User: A lone tyrosine is the only aromatic residue in this site on the HTH LytTR-type domain-containing protein from Paenibacillus. I have a 70-residue minibinder to set against it.

Target: MRVLREDGSGYELDDDEIVFFTTHNNVISVHTRTERYIVPTTLDQLSKAYQDLSFDKVDRSYSVRIDRIEGYHAVRKAVYFEEETTDNTKYAPVSEPNMKKVLKHLEQKKDQP

Starting binder: QSILENYEEESKNLTGSFQSLIKEYKSLSEEEREKNADEYLKKFKILIGWKEFNAELYERLIKVEEKENQ

Here is the predicted structure of the unmutated complex.
Amino acid sequence: MRVLREDGSGYELDDDEIVFFTTHNNVISVHTRTERYIVPTTLDQLSKAYQDLSFDKVDRSYSVRIDRIEGYHAVRKAVYFEEETTDNTKYAPVSEPNMKKVLKHLEQKKDQP
Amino acid sequence: QSILENYEEESKNLTGSFQSLIKEYKSLSEEEREKNADEYLKKFKILIGWKEFNAELYERLIKVEEKENQ
Repeated sequence: MRVLREDGSGYELDDDEIVFFTTHNNVISVHTRTERYIVPTTLDQLSKAYQDLSFDKVDRSYSVRIDRIEGYHAVRKAVYFEEETTDNTKYAPVSEPNMKKVLKHLEQKKDQP
Repeated sequence: QSILENYEEESKNLTGSFQSLIKEYKSLSEEEREKNADEYLKKFKILIGWKEFNAELYERLIKVEEKENQ
């Protein structure tokens, strides 16, 4: 994916590194586990264009890569994308209407050999 | 309005942004051009990146629509 860094410089981001999209103040951010980049689109268009990579909207402001979810944090009401969480771990909130599909995916993942 | 019509419209808007930026740069004095050259180069690179992103985005949106219509 062609993205912008926060300083405005262009960057060719490997799609495999992407874990979620967010929007704040009409700015769309593309998140890896550690980095953040900017793209000039809407959350709905981006989520739709990348749905074949398992991206799905789980909140009004968040679209997450479902197959990269490692767990759910009940107090934060959010998913994370690392096996072990730290103080630097990124979380993507999940709205109540979307909770059932997220938890179902995590159940299915644990049941696979 | 179709995905291709939206892409064409956004492409025209980006072309207009390039033209406006060139006009703004050319309206500067020689001293101002030299002082601000790196800033304008950065703005041009941003617009090029947006054009490249839009091409990829709309290609993916067209492929999604084609699958939905099959």

How do they meet?

Advisor: The binder's second helix lies across the target's N-terminal strands, the V39 to T41 loop and the helix carrying that tyrosine, Y50. All structures and binding effects here are computed, with no measurements behind them.

User: Categorise the binder swaps L4M and E56Q together: affinity-enhancing, reducing or neutral?

Advisor: Affinity-enhancing, by prediction, so this variant becomes the parent sequence. Binder E56 sits near the target's acidic E12 and D15. Q56 keeps the hydrogen bond to target R2's backbone, adds one to E12 and packs against M1 and R2. Relieved repulsion is plausible, though L4M comes along too, in the first helix and without steady target contact.

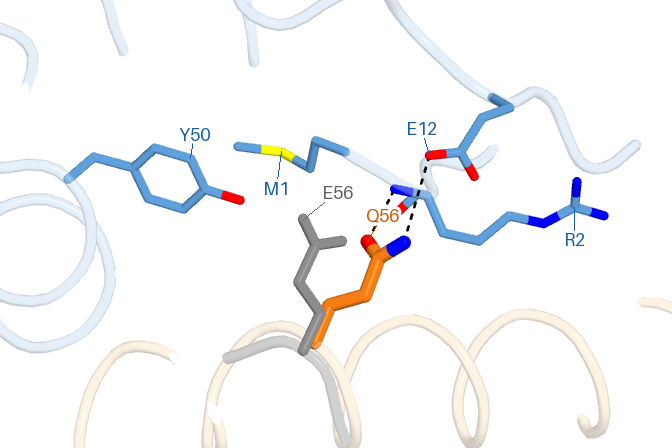
E56Q near target M1, R2, E12 and Y50, with the old side chain gray, the new orange and target residues blue. The close-ups each come from a single predicted structure, whose polar contacts are dashed; a bond that most other predictions lack is treated as absent in the text.

User: So if I introduce E52A and V64K, does binding go down?

Advisor: Yes, predicted binding drops sharply. Alanine gives up binder E52's salt bridge and packing with target R2. K64 still touches target K48, as valine does, but pairs like charges. Either could be costly.

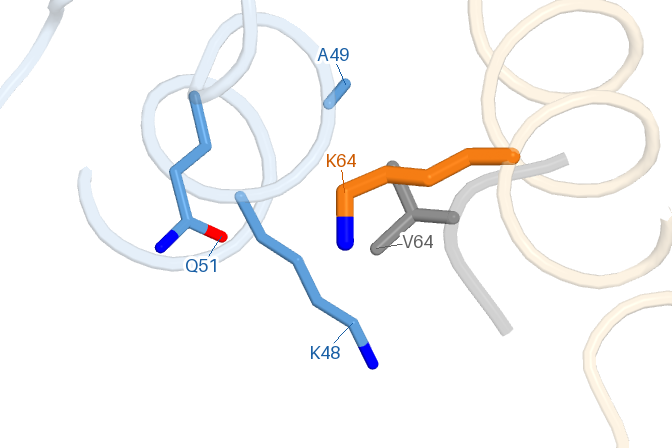
V64K beside target K48, A49 and Q51.

User: Does Q56N make a better or a worse binder?

Advisor: Neither; predicted binding stays comparable, and the parent keeps Q56. The shorter amide trades contacts with target M1, R2 and E12 for a hydrogen bond to Y50, suggesting that a neutral amide has alternative partners here.

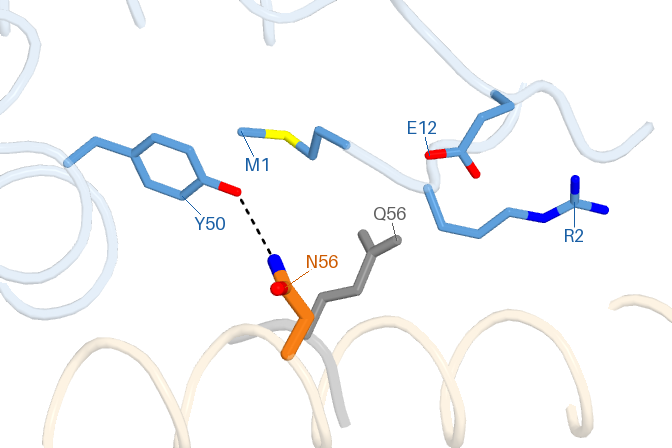
Q56N among target M1, R2, E12 and Y50.

User: Would G49T hurt how this binder sticks?

Advisor: No, it should help greatly, and it joins the parent sequence. Binder G49 only grazes target R2 and L4. Threonine rests against L4, while binder I46 gains contact with L4 and binder F53 with R2. It probably fills a gap that glycine leaves open.

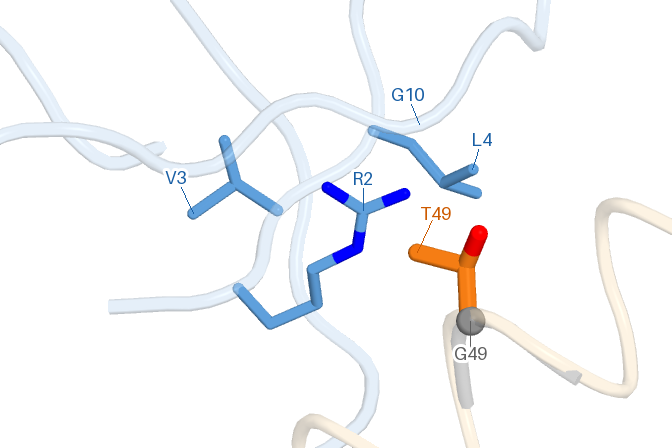
G49T facing target R2, V3, L4 and G10.

User: Compared with the parent sequence, does F53Y improve binding?

Advisor: No, predicted binding declines. Binder F53 nestles among target M1, R2, V39, P40, T41 and L46. Tyrosine adds a hydrogen bond to T41 but loses L46, so its hydroxyl may shift the ring within this largely nonpolar pocket.

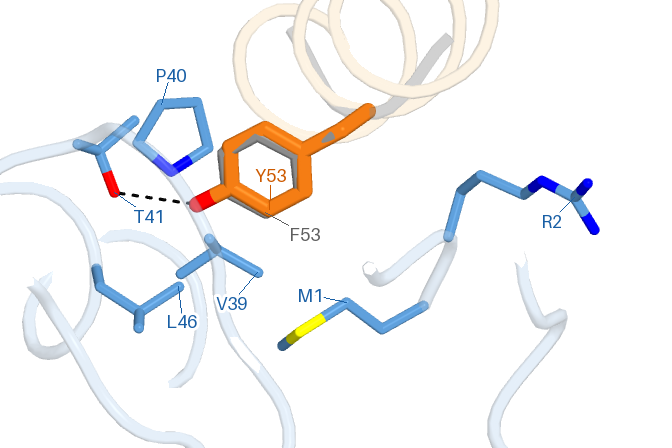
F53Y amid target M1, R2, V39, P40, T41 and L46.

User: How would you categorise F53L with Q56H?

Advisor: Strongly affinity-reducing, as modelled. Leucine retains only target V39 and P40 from the ring's pocket. Histidine exchanges glutamine's contacts for a hydrogen bond to target Y50. Asparagine makes that exchange harmlessly, which points toward the underfilled pocket without clearing histidine.

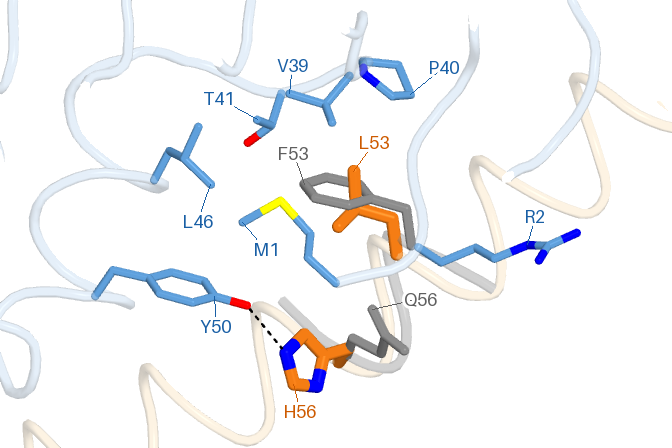
F53L and Q56H with target M1, R2, V39, P40, T41, L46 and Y50.

User: If I introduce Q56D and L61E, does binding go down?

Advisor: Yes, steeply in the prediction. D56 keeps the backbone bond to target R2 but puts negative charge beside E12 again. E61 hydrogen-bonds to target Q45, abandoning leucine's packing on K48 and A49. Binder F53 and L57 also lose target L46, and binder R60 loses its salt bridge to D15.

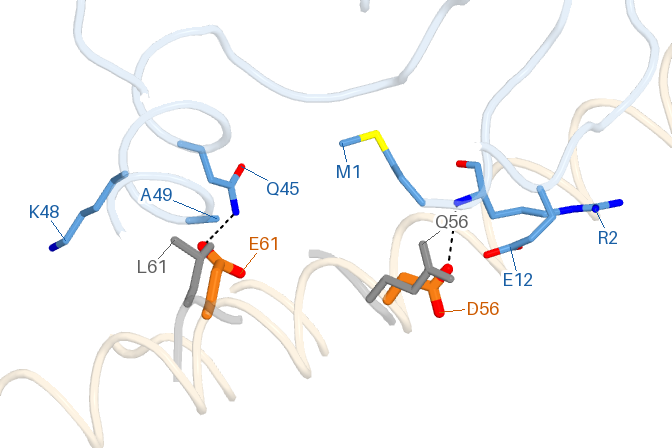
Q56D and L61E with target M1, R2, E12, Q45, K48 and A49.

User: Better or worse with T49R and R60Y?

Advisor: A far worse binder computationally, with no reliable placement on the target. In the parent, T49 covers target L4, while R60 forms salt bridges with target D15 and D52 and lies against A49 and Y50. Arginine may crowd the first spot, and tyrosine lacks the charge for the second.

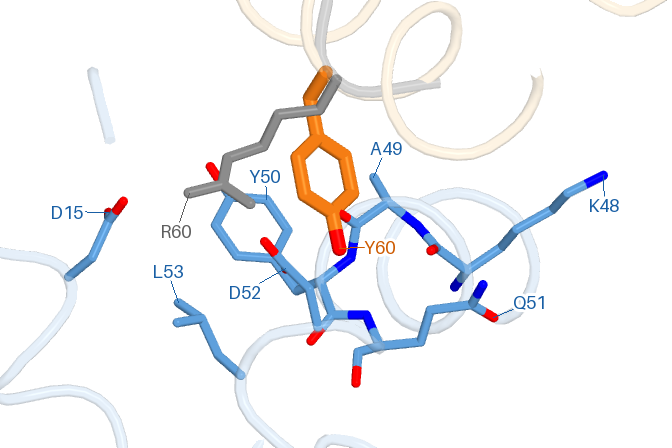
R60Y laid onto the parent's pose, near target D15 and K48 through L53.

User: Would L61K with E68N hurt?

Advisor: Yes, it's predicted to hurt badly. K61 hydrogen-bonds to target Q45 and still touches A49, but no longer packs against K48, whose charge may repel it. Binder L57 and V64 lose their packing too. Position 68 only brushes the target before and after, making L61K the likelier cause.

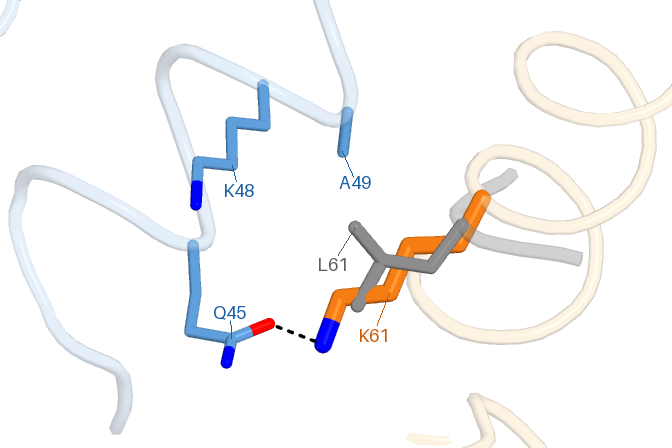
L61K beside target Q45, K48 and A49.

User: Does the L57T and V64W version improve on the parent?

Advisor: No, computed binding declines. Binder L57 leans on target L46, whereas threonine scarcely reaches A49. W64 keeps valine's contact with target K48 and adds packing and a hydrogen bond with Q51. Those gains at the edge apparently cannot replace central nonpolar contact, though neither swap is isolated.

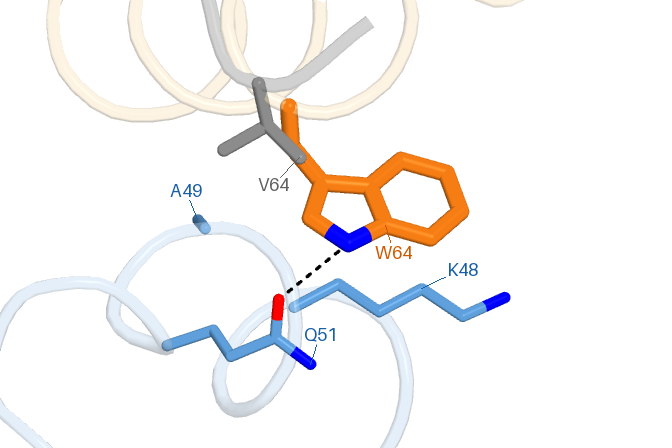
V64W beside target K48, A49 and Q51.

User: Which category fits N6Q with W50F?

Advisor: Predicted affinity-enhancing, and both enter the parent sequence. Binder N6 has no steady target contact, but the longer Q6 reaches from the first helix to hydrogen-bond with target Q45. F50 covers target L4 and P40, as tryptophan does. Binder L61 also gains Q45, and binder E68 a salt bridge with K48. Either swap could deserve the credit.

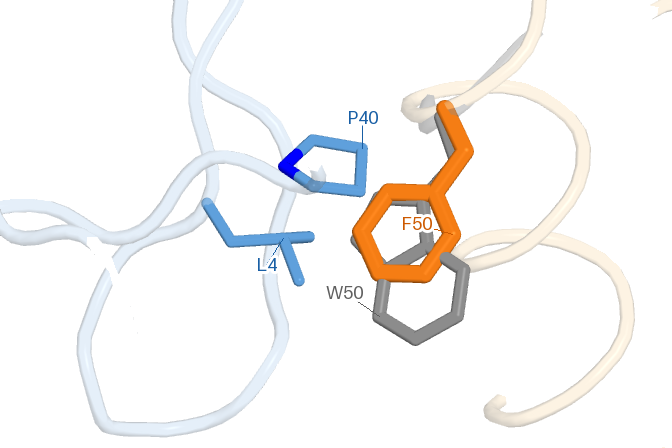
W50F against target L4 and P40.

User: So if I introduce F50I and L61Y, does binding drop?

Advisor: Yes, a large drop is predicted. Isoleucine keeps target P40 but loses L4, perhaps lacking the ring's reach. Y61 touches target Q45, K48 and A49 just as leucine does, so the contacts reveal no cost there.

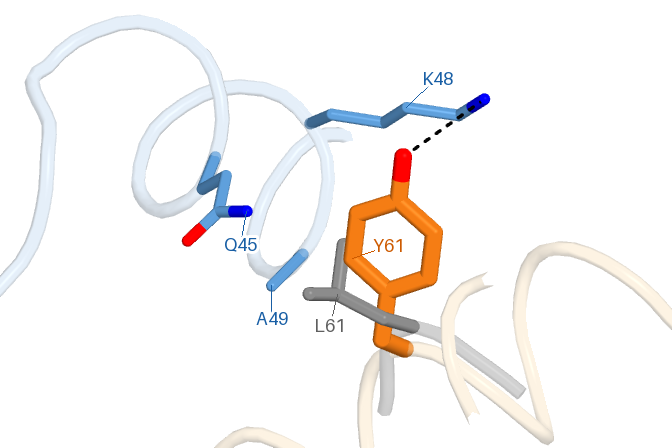
L61Y against target Q45, K48 and A49.

User: Does R60D alone make a better or a worse binder?

Advisor: A much worse one in the model, which finds no dependable pose. Binder R60 pairs with target D15 and D52, hydrogen-bonds to A49's backbone and packs against A49 and Y50. A short, negative aspartate would likely turn that attraction into repulsion.

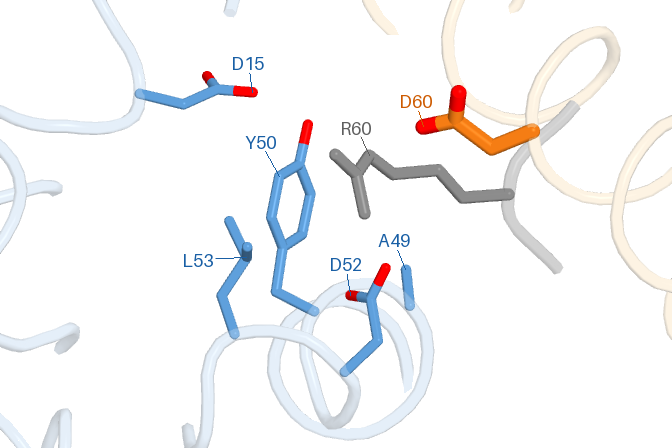
R60D laid onto the parent's pose, near target D15, A49, Y50, D52 and L53.

User: Would Q56R with R60Q hurt?

Advisor: Yes, it's expected to hurt severely. R56 forms a salt bridge with target E12 but leaves M1 and R2. Q60 still lies against target A49 and Y50, without arginine's salt bridges or backbone bond. New salt bridges, including binder K67 to target D52, apparently don't compensate.

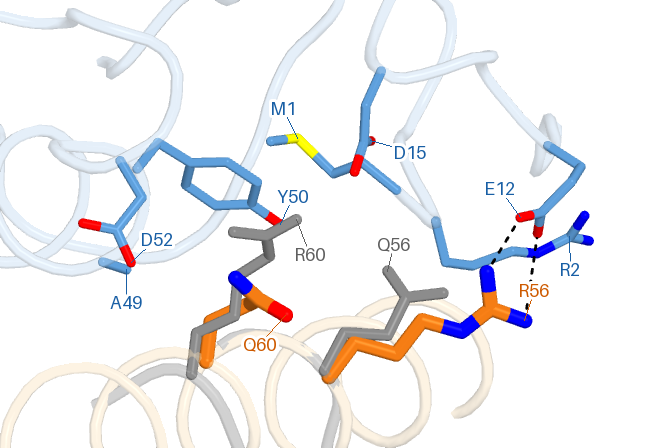
R60Q and Q56R with target M1, R2, E12, D15, A49, Y50 and D52.

User: Against the parent, is binding improved by E52P and Y58Q?

Advisor: No, predicted binding falls a long way, and the pose becomes uncertain. In the parent, E52 forms a salt bridge with target R2, and Y58 hydrogen-bonds to target Q45. Proline removes the charge and may also kink the binding helix, though Y58Q could contribute.

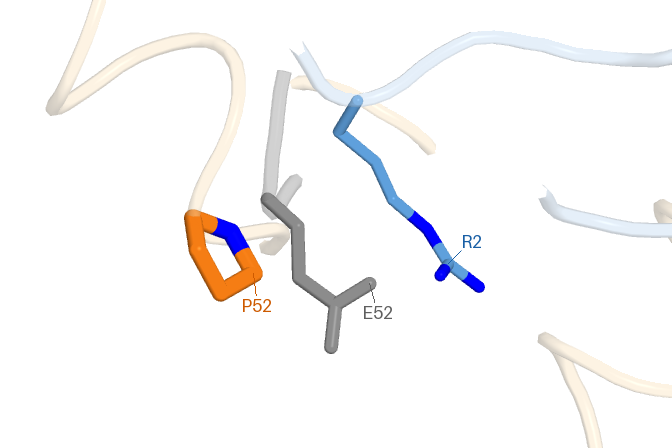
E52P beside target R2.

User: Categorise L61F.

Advisor: Heavily affinity-reducing, by prediction. Phenylalanine meets the same target residues as leucine, Q45, K48 and A49, so local contacts don't explain it. Far along the helix, binder K42 loses its hydrogen bond to target D7's backbone, hinting that the bulkier ring shifts how the helix sits.

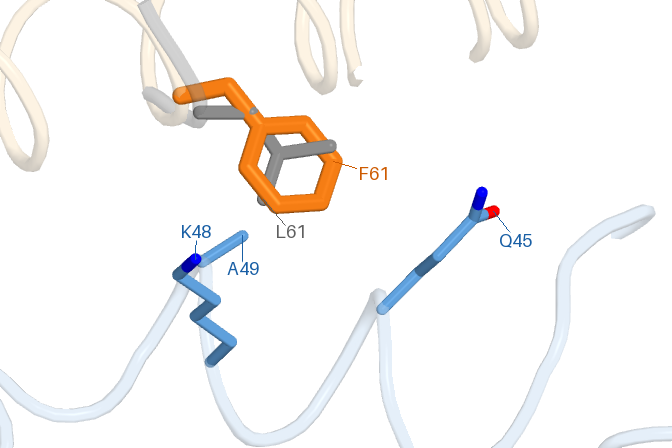
L61F against target Q45, K48 and A49.

User: If I introduce I46K and Q56F, does binding go down?

Advisor: Yes, modelled binding drops a great deal. K46 keeps isoleucine's contact with target L4 but loses G8. F56 packs against target M1 and Y50 but cannot make glutamine's hydrogen bonds. Binder K42 also loses target D7, and binder F53 and L57 lose target L46, suggesting a wider loosening.

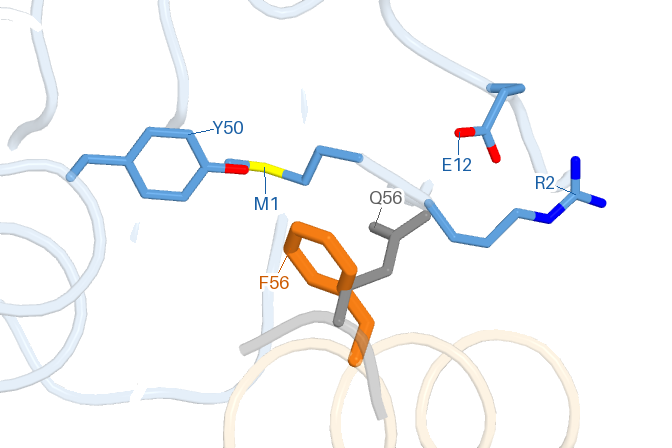
Q56F among target M1, R2, E12 and Y50.

User: Better or worse with I46V and F53L?

Advisor: A far worse predicted binder. Valine keeps target L4 but misses G8, while leucine retains R2, V39 and P40 but loses M1, T41 and L46. Binder K42's bond to target D7 goes too. Both smaller side chains probably leave space unfilled.

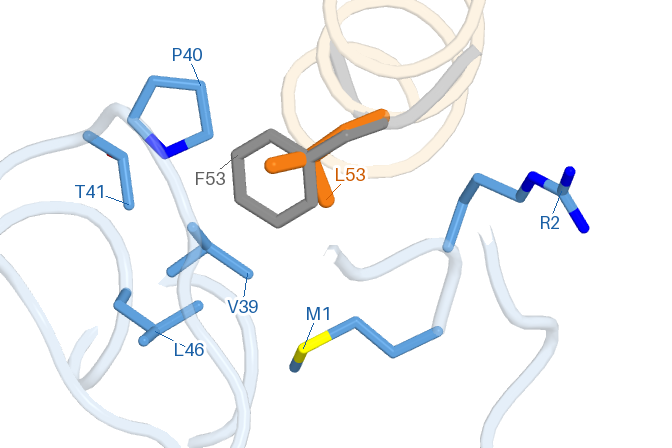
F53L amid target M1, R2, V39, P40, T41 and L46.

User: Which design comes out best, and what does this target want?

Advisor: The best carries L4M, N6Q, G49T, W50F and E56Q, with a confidently modelled interface and far better predicted binding than the start.

Final binder: QSIMEQYEEESKNLTGSFQSLIKEYKSLSEEEREKNADEYLKKFKILITFKEFNAQLYERLIKVEEKENQ

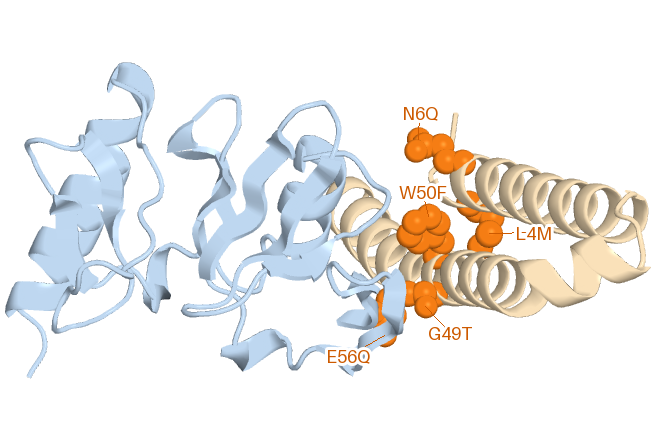
The final complex, with the target pale blue, the binder pale orange and side chains changed from the start as orange spheres.

The predictions favor a closely fitted, largely nonpolar face on the binder's second helix: F53 in the pocket around target M1, V39, P40 and L46, threonine at 49 against target L4, and L61 against the target's helix. Swaps made in pairs also support binder I46, L57 and an aromatic at 50, less conclusively.

Around that face, they favor binder R60 between target D15 and D52, a neutral amide at 56 near target E12, and probably E52 opposite target R2. Binder Q6 reaching target Q45 may help.

They disfavor reversing the charge at 60, adding a hydroxyl at 53 and putting a ring at 61. Acids at 56, charges at 61, smaller core side chains and proline within the helix also look risky. A new hydrogen bond often fails to repay lost packing.